# Fitting a Nanobody to a DUF7674 Domain

## The starting pose

The target is a DUF7674 domain-containing protein from Planctomycetia, and the binder is a nanobody, a single antibody domain that reaches its target mainly through three loops, CDR1, CDR2 and CDR3. Everything below, structures and rankings alike, comes from computer modelling; the effects are plausible, but none has been measured.

Target sequence: MTQDSEDYKTPPEGVAFVEDLVERFDDLRTIFQEHVADNDEILPHLFMGDVTRYVLSGGSQRQELVRHLNDALRTGEEYIENLIAVSFVENLESEEELERALRDAQADALREEWRRQRL

Starting nanobody sequence: QVQLQESGGGLVQAGGSLRLSCTTSGLSFDIVALSWFRQAPGEEREFVGAIRLDDGSTDYADSVKGRFTISRDNAKNTFYLQMNSLKTEDTAVYYCAALYEGTITRPKNYKYWGQGTQVTVSS

Modelled complex:
Amino acid sequence: MTQDSEDYKTPPEGVAFVEDLVERFDDLRTIFQEHVADNDEILPHLFMGDVTRYVLSGGSQRQELVRHLNDALRTGEEYIENLIAVSFVENLESEEELERALRDAQADALREEWRRQRL
Amino acid sequence: QVQLQESGGGLVQAGGSLRLSCTTSGLSFDIVALSWFRQAPGEEREFVGAIRLDDGSTDYADSVKGRFTISRDNAKNTFYLQMNSLKTEDTAVYYCAALYEGTITRPKNYKYWGQGTQVTVSS
């Protein structure tokens, strides 16, 4: 019975990616603590929703975080690329949100992905 | 780009049957399950059942076991909820949803949702 509550295992690379973000970006630590308390595990797609809200709020580490996500999108690792594409870029629902999130950051891969999703 | 669209809802008498469809597009390799939820007025969304994409196995809420069956037609990018022996308490808006991660019975773990289709079971 207890196995039914954990039907799907998050890929280790997704867990590692989230842990790395939290290690690199102090502003994400409280967000991460709340995420784990709410879900009893690391769920990268849900966590990236919180990251998106942080970025749209204009958090102090916004530019460095956006650049990091841009670089990670370029790496060719399939799970991480998909995670960023569908749980960060897709959440930018307008050109206004796109500019608010990505302004003044090196974000060419993120911008290209956003435009690709809207074709 | 994941899109989910329900169809097939309607009015049906208790004891009757109805089949709902959910057409999917844009599913990525990371989607692990496709599920049905339902929501009656004033209530939270309730898990109905799911089909796993890796092996096709299904899981159902206790309240619908033996009456509802989920199946999938990969060629049509569609999965179905066959509802038999319907009861008035099955009246709800039915949603299909897609899961990347987490627990199949937790609505907040689902990223993608259809817009819903009404099922009304009259006595």
């Amino acid at each position: 019975m207890t196995q039914d509550s954990e039907d799907y295992k998050t890929p280790p690379e997704g867990v590692a990616f989230v842990e790395d973000l939290v290690e690199r970006f102090d502003d994400l630590r409280t967000i991460f603590q709340e995420h784990v308390a709410d879900n009893d595990e690391i769920l990268p797609h849900l966590f990236m929703g919180d990251v998106t809200r942080y970025v749209l709020s204009g958090g102090s580490q916004r530019q460095e975080l956006v650049r990091h996500l841009n670089d990670a999108l370029r790496t060719g690792e399939e799970y991480i690329e998909n995670l960023i594409a569908v749980s960060f870029v897709e959440n930018l629902e307008s050109e206004e949100e796109l500019e608010r999130a990505l302004r003044d950051a090196q974000a060419d891969a993120l911008r290209e992905e956003w435009r690709r999703q809207r074709l | 780009q994941v899109q989910l669209q329900e169809s097939g809802g309607g009015l049906v008498q208790a004891g009757g049957s109805l089949r709902l469809s959910c057409t999917t597009s844009g599913l990525s390799f990371d989607i692990v399950a496709l599920s049905w939820f339902r929501q009656a007025p004033g209530e939270e969304r309730e898990f109905v059942g799911a089909i796993r994409l890796d092996d096709g196995s299904t899981d159902y809420a206790d309240s619908v076991k033996g009456r509802f069956t989920i199946s999938r037609d990969n060629a049509k990018n569609t999965f179905y909820l066959q509802m038999n022996s319907l009861k008035t308490e099955d009246t709800a808006v039915y949603y299909c949803a897609a899961l990347y991660e987490g627990t199949i019975t937790r609505p907040k773990n689902y990223k993608y949702w259809g817009q819903g289709t009404q099922v009304t079971v009259s006595s």

Residues are numbered sequentially along each chain as shown, not by an antibody numbering scheme.

In the starting pose, the nanobody meets three regions of the target: an N-terminal loop containing D4, D7 and Y8; a stretch from D38 to L46; and a helical face running from E78 to N91. CDR3 does most of the work. Its E101 lies against target L43, P44 and H45, and its side chain hydrogen-bonds to the backbone of H45 and L46. Nearby, binder Y100 packs against H45 and V86. Further along the loop, K111 forms a salt bridge with E90 and hydrogen-bonds to N91 and to the backbone of V86, while Y112 hydrogen-bonds to E90.

The other loops hold the edges. In CDR1, F29 packs against E78 and N82, D30 contacts Y79 and hydrogen-bonds to N82, and V32 rests on Y8. R52 of CDR2 also packs on Y8. Outside the loops, the backbone of Q1 hydrogen-bonds to E90.

Each mutant below is built from the parent, meaning the best-ranked design so far. A mutant that ranks higher becomes the next parent; otherwise its swaps are dropped. Try to guess each result from the chemistry before reading on.

## CDR2 and the target's Y8

The first mutant carries R52S, and it ranks level with the parent, which stays in place. R52 is a long, charged side chain packed on target Y8. Serine is much smaller, yet it hydrogen-bonds to the same tyrosine, and binder N109 gains a hydrogen bond to N39. A likely reading is that the new polar contacts roughly make up for the lost packing surface.

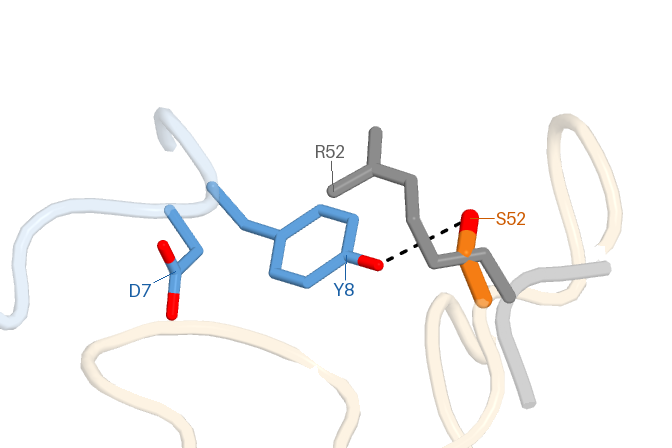
R52S in close-up, with the old side chain in gray, the new one in orange, and target residues D7 and Y8 in blue. In every panel, a dashed line is a polar contact in that particular model; a bond that most other predictions lack is treated as absent in the text.

## The far side of CDR3

The next mutant joins two CDR3 swaps, R106L/N109Q. It is expected to make no real difference, so the parent is unchanged. In the parent, R106 only grazes target N39, and N109 sits lightly near N39, L43 and L46. Leucine at 106 has no lasting contact with the target, whereas glutamine at 109 packs against L43. The longer side chain at 109 may offset what little is lost at 106, but the two swaps were made together and their effects can't be separated.

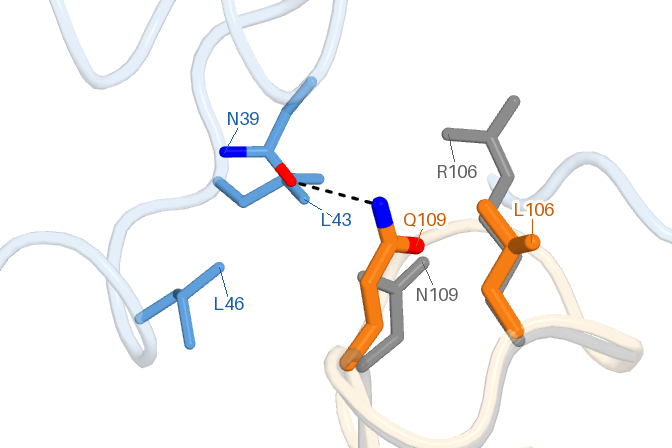
R106L/N109Q in close-up, beside target residues N39, L43 and L46.

## CDR1 over Y8 and the helix

In V32I, one greasy CDR1 side chain replaces another, and the mutant ranks about even with the parent. It is not carried forward. V32 packs on target Y8, and the slightly larger isoleucine does the same. Binder E101 also picks up a contact with Y8. Since valine and isoleucine are so alike in character, a near-tie is unsurprising.

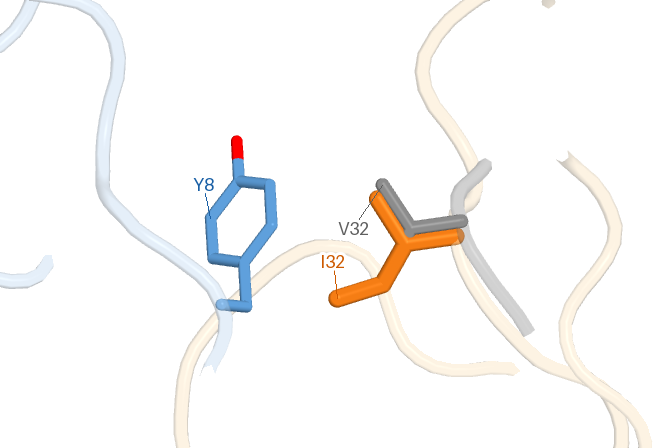
V32I in close-up, next to target residue Y8.

D30E/I104R pairs a CDR1 swap with one in CDR3. The predicted ranking barely moves, and the parent stays. D30 touches Y79 and hydrogen-bonds to N82; glutamate, one carbon longer with the same negative charge, keeps both interactions and adds packing on N82. At 104, isoleucine makes only a glancing contact with D7, while arginine packs on Y8. R106 also gains a hydrogen bond to N39. The added contacts bring no visible gain in rank, and they don't explain why.

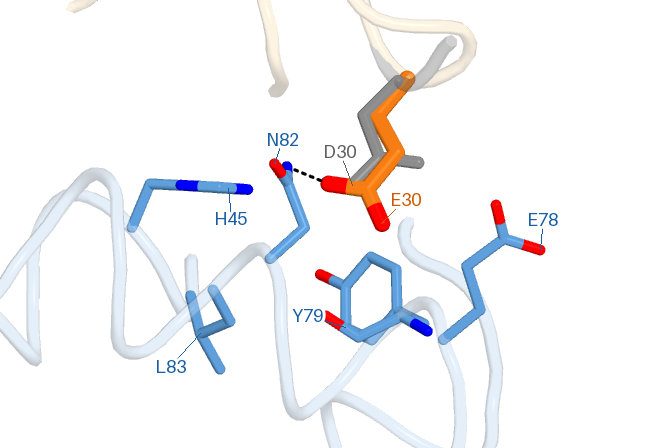
D30E in close-up, with target residues H45, E78, Y79, N82 and L83.

## E101 and its CDR3 neighbors

E101F replaces a charged side chain with a large aromatic one, and the mutant ranks far below the parent. The swap is dropped. E101 had packed on L43, P44 and H45 while hydrogen-bonding to the backbone of H45 and L46. With phenylalanine, the model no longer settles on a placement it can trust, so no new contacts can be read. Phenylalanine can pack, but its side chain can't form those hydrogen bonds, which probably accounts for at least part of the drop.

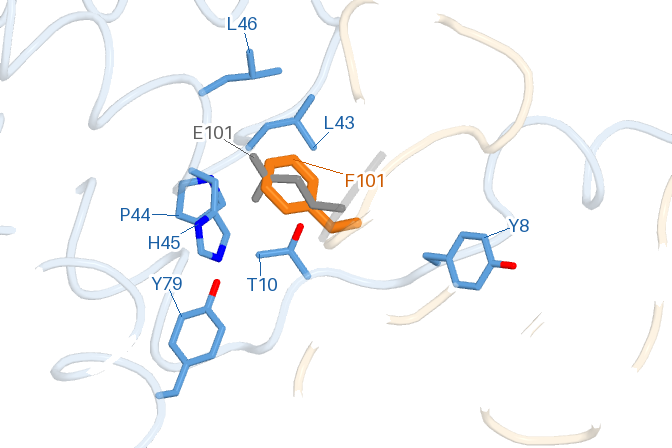
E101F laid onto the earlier design's pose, with target residues Y8, T10, L43, P44, H45, L46 and Y79.

E101M puts a flexible, mostly greasy side chain at the same position. It too is expected to hurt badly, and the parent remains. Again the model gives no dependable placement to compare with the old one. Methionine could in principle lie against L43 and P44, but it lacks glutamate's charge and can't stand in for its strong hydrogen bonding to the target backbone, the likeliest cause of the loss.

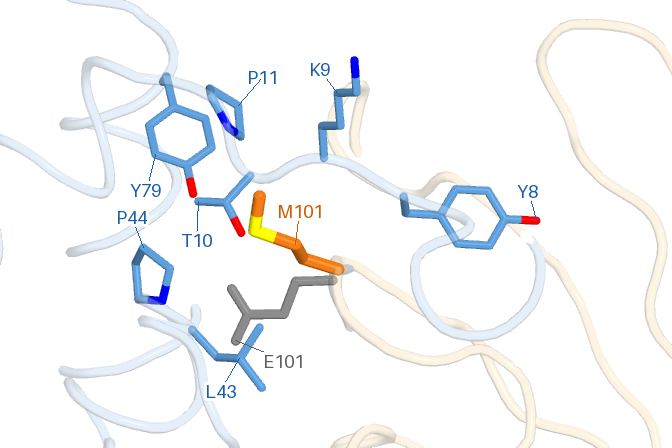
E101M laid onto the earlier design's pose, with target residues Y8, K9, T10, P11, L43, P44 and Y79.

G102R/Y112G changes two other CDR3 positions, and the result ranks far lower than the parent, which is kept. G102 sits close to target Y8, E41 and L43 without much contact, while Y112 hydrogen-bonds to E90. The mutant's pose is too uncertain to show what replaces either arrangement. Arginine brings bulk where there was no side chain, and glycine removes the side chain that reached E90. Either change could plausibly do harm; this mutant can't tell us which matters more.

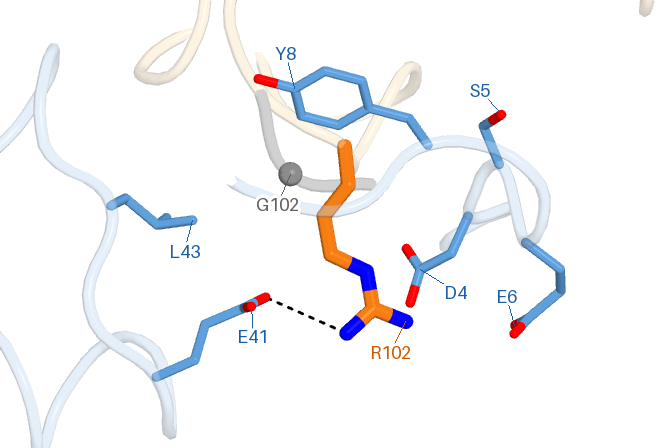
G102R in close-up, with target residues D4, S5, E6, Y8, E41 and L43.

E101Q/I104N returns to position 101 with a closer relative of glutamate and adds a polar residue at 104. The prediction is a steep fall in rank, so neither swap is kept. Glutamine is nearly the same size as glutamate and can still hydrogen-bond, but it has no negative charge. I104 had only a slight contact with D7. No reliable new pose emerges. The missing charge at 101 is a reasonable suspect, though the accompanying swap at 104 leaves that open.

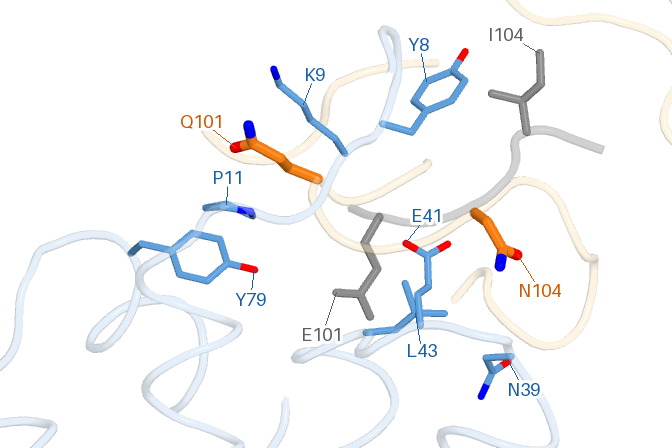
E101Q/I104N in close-up, with target residues Y8, K9, P11, N39, E41, L43 and Y79.

E101V places a short, greasy side chain at 101, and the mutant ranks much lower than the parent. The design carried forward is still unchanged. As before, the model can't place the altered residue with confidence. Valine has neither the reach nor the polar group that let E101 hydrogen-bond to the backbone of H45 and L46, and that is the simplest inference for the loss.

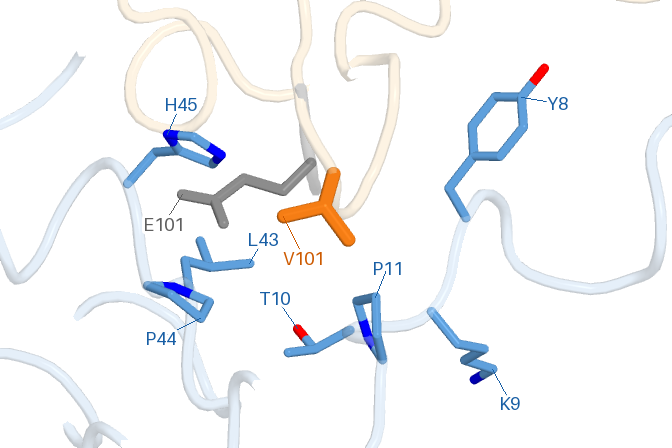
E101V laid onto the earlier design's pose, with target residues Y8, K9, T10, P11, L43, P44 and H45.

## K111 and the V86 to N91 face

K111Y exchanges a positive side chain for an aromatic one, and the mutant ranks level with the parent, which stays. K111 had a salt bridge with E90, a hydrogen bond to the backbone of V86 and another to N91. Tyrosine gives up the first two but keeps the bond to N91, and packs on H45, L46 and S87. Elsewhere, R52 gains a hydrogen bond to Y8, E101 trades its bond to the L46 backbone for one to Y79, and G102 forms a backbone-to-backbone bond with Y8. New aromatic packing may be compensating for the lost charge pairing.

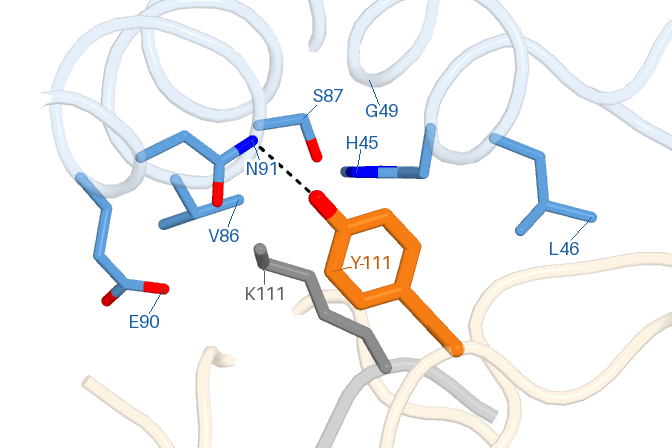
K111Y in close-up, with target residues H45, L46, G49, V86, S87, E90 and N91.

## CDR3 beside the N-terminal loop

T103P/I104S alters two adjacent CDR3 residues. This mutant ranks higher than the parent and takes its place, so both swaps are carried forward. Their own contacts are slight: position 103 goes from grazing S5 to grazing E41, and position 104 from D7 to Y8. The clearer change is at R106, which now hydrogen-bonds to N39 and to the backbone of D38. Proline is stiffer than threonine, so the loop may be held in a shape that favors R106, but the contacts alone don't prove it, and the credit belongs to the pair.

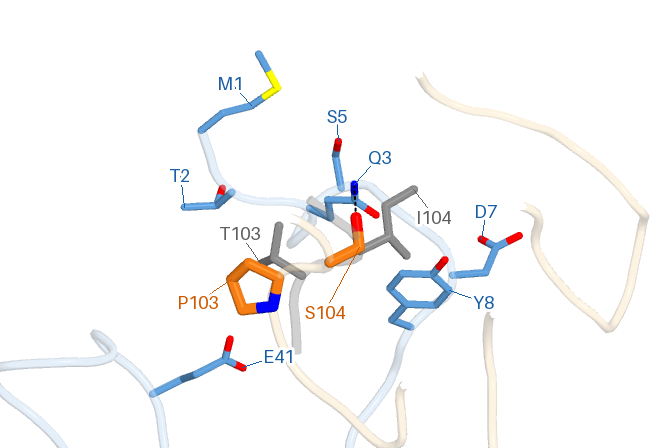
T103P/I104S in close-up, with target residues M1, T2, Q3, S5, D7, Y8 and E41.

## CDR3 against D38, N39 and H45

Y100H/K108R is built on that new parent. It is expected to help, and becomes the parent in turn. Histidine at 100 still packs on H45 but loses tyrosine's contact with V86. At 108, lysine merely brushed D38, N39 and L46, whereas arginine hydrogen-bonds to N39 and to the backbone of D38. Arginine keeps the positive charge and has more hydrogen-bonding groups, so it may well drive the gain, although the two swaps were not tested apart.

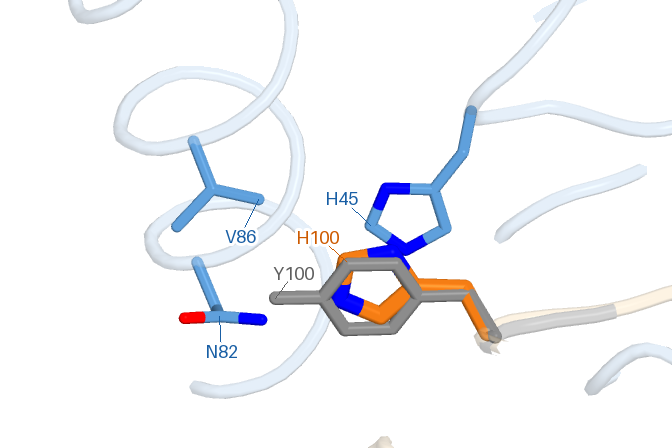
Y100H in close-up, with target residues H45, N82 and V86.

G102T/R108W changes the newly placed arginine along with nearby G102. The mutant ranks far lower, and the parent keeps both G102 and R108. Tryptophan has neither arginine's charge nor its hydrogen-bonding capacity, and threonine adds a side chain where glycine had none. With no trustworthy pose for either residue, the damage can't be assigned to one swap.

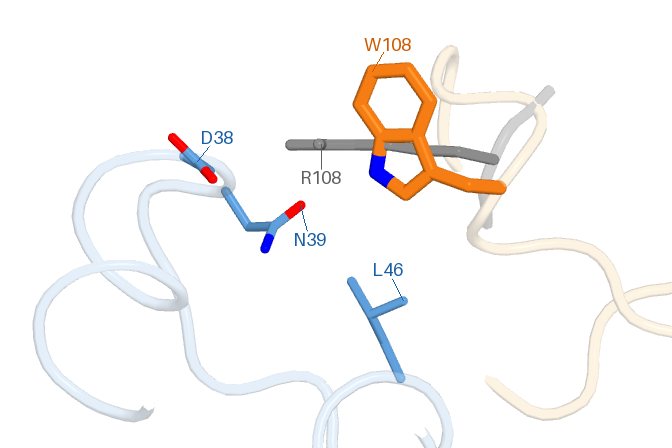
R108W in close-up, with target residues D38, N39 and L46.

N109I replaces a polar side chain with a greasy one of similar size. It ranks higher than the parent and is carried forward. Oddly, the contacts at 109 hardly change: isoleucine, like asparagine, lies lightly near N39, L43 and L46. The shifts are elsewhere, with A33, R52 and L99 now packing on Y8 while E101 lets go of it. A greasy side chain may suit the neighborhood of L43 and L46, but the local contacts don't explain the gain.

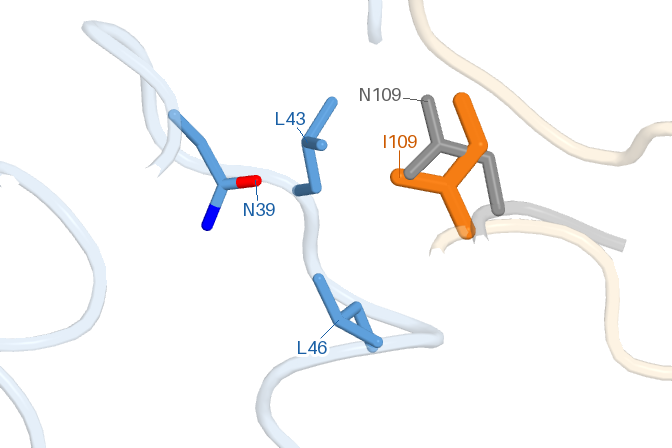
N109I in close-up, with target residues N39, L43 and L46.

## The outer edge of CDR2

S57R puts a long, charged side chain on CDR2, and the ranking stays about the same, so the parent is kept. Neither serine nor arginine makes a lasting contact with the target here. That fits the flat result: even a long side chain appears to find no partner from this position.

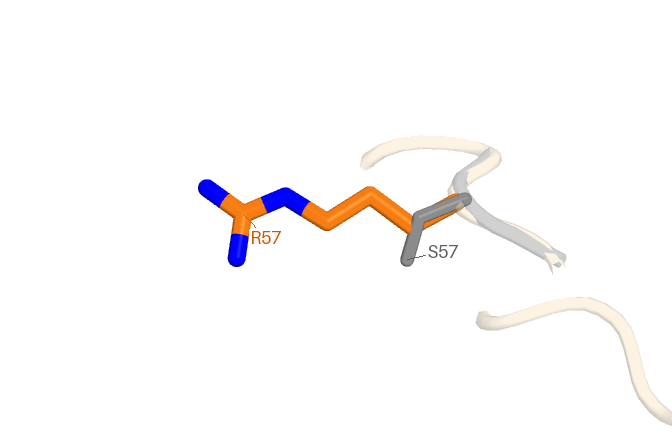
S57R in close-up, where no target residue is close enough to be drawn.

## What this target wants from a binder

The best design overall is the parent left by N109I. It carries T103P, I104S, Y100H, K108R and N109I, and is predicted to rank far above the starting nanobody, with moderate confidence in its pose.

Best design sequence: QVQLQESGGGLVQAGGSLRLSCTTSGLSFDIVALSWFRQAPGEEREFVGAIRLDDGSTDYADSVKGRFTISRDNAKNTFYLQMNSLKTEDTAVYYCAALHEGPSTRPRIYKYWGQGTQVTVSS

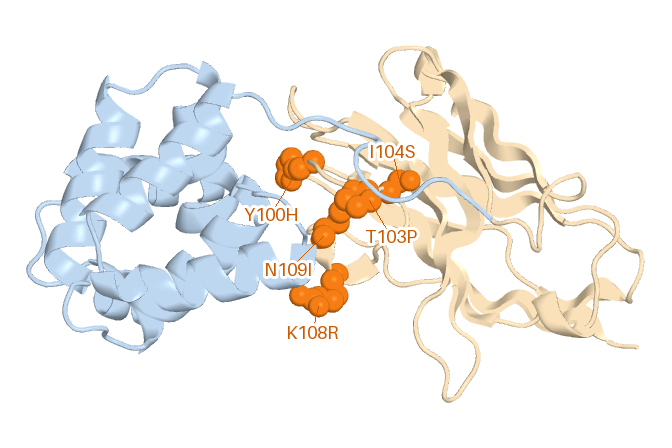
The whole final complex, with the target in pale blue, the binder in pale orange, and side chains that differ from the start shown as orange spheres.

The predictions favor keeping glutamate at 101 above all. It packs on L43, P44 and H45 and hydrogen-bonds to the backbone of H45 and L46. Phenylalanine, methionine and valine each fail there alone, and glutamine fails alongside a second swap, so size or polarity without the charge does not seem to be enough.

Around Y8, the model favors a cluster of modest contacts. Valine or isoleucine serves at 32, and arginine or serine at 52. On the helix, an acidic residue at 30 suits N82, with aspartate and glutamate about equal.

Facing E90 and N91, lysine at 111 offers a salt bridge, but tyrosine ranks level, so charge is useful rather than essential. Tyrosine at 112 is worth keeping for its contact with E90, though its loss was tested only alongside G102R. Glycine at 102 also looks wise to retain: both mutants that changed it fell sharply, but each carried another swap.

Near D38 and N39, arginine at 108 looks favorable and tryptophan risky, again with doubt from paired swaps. Isoleucine at 109 is the one gain seen from a single swap. Proline at 103 with serine at 104 helps as a pair. Position 57 appears to offer little, since it doesn't reach the target.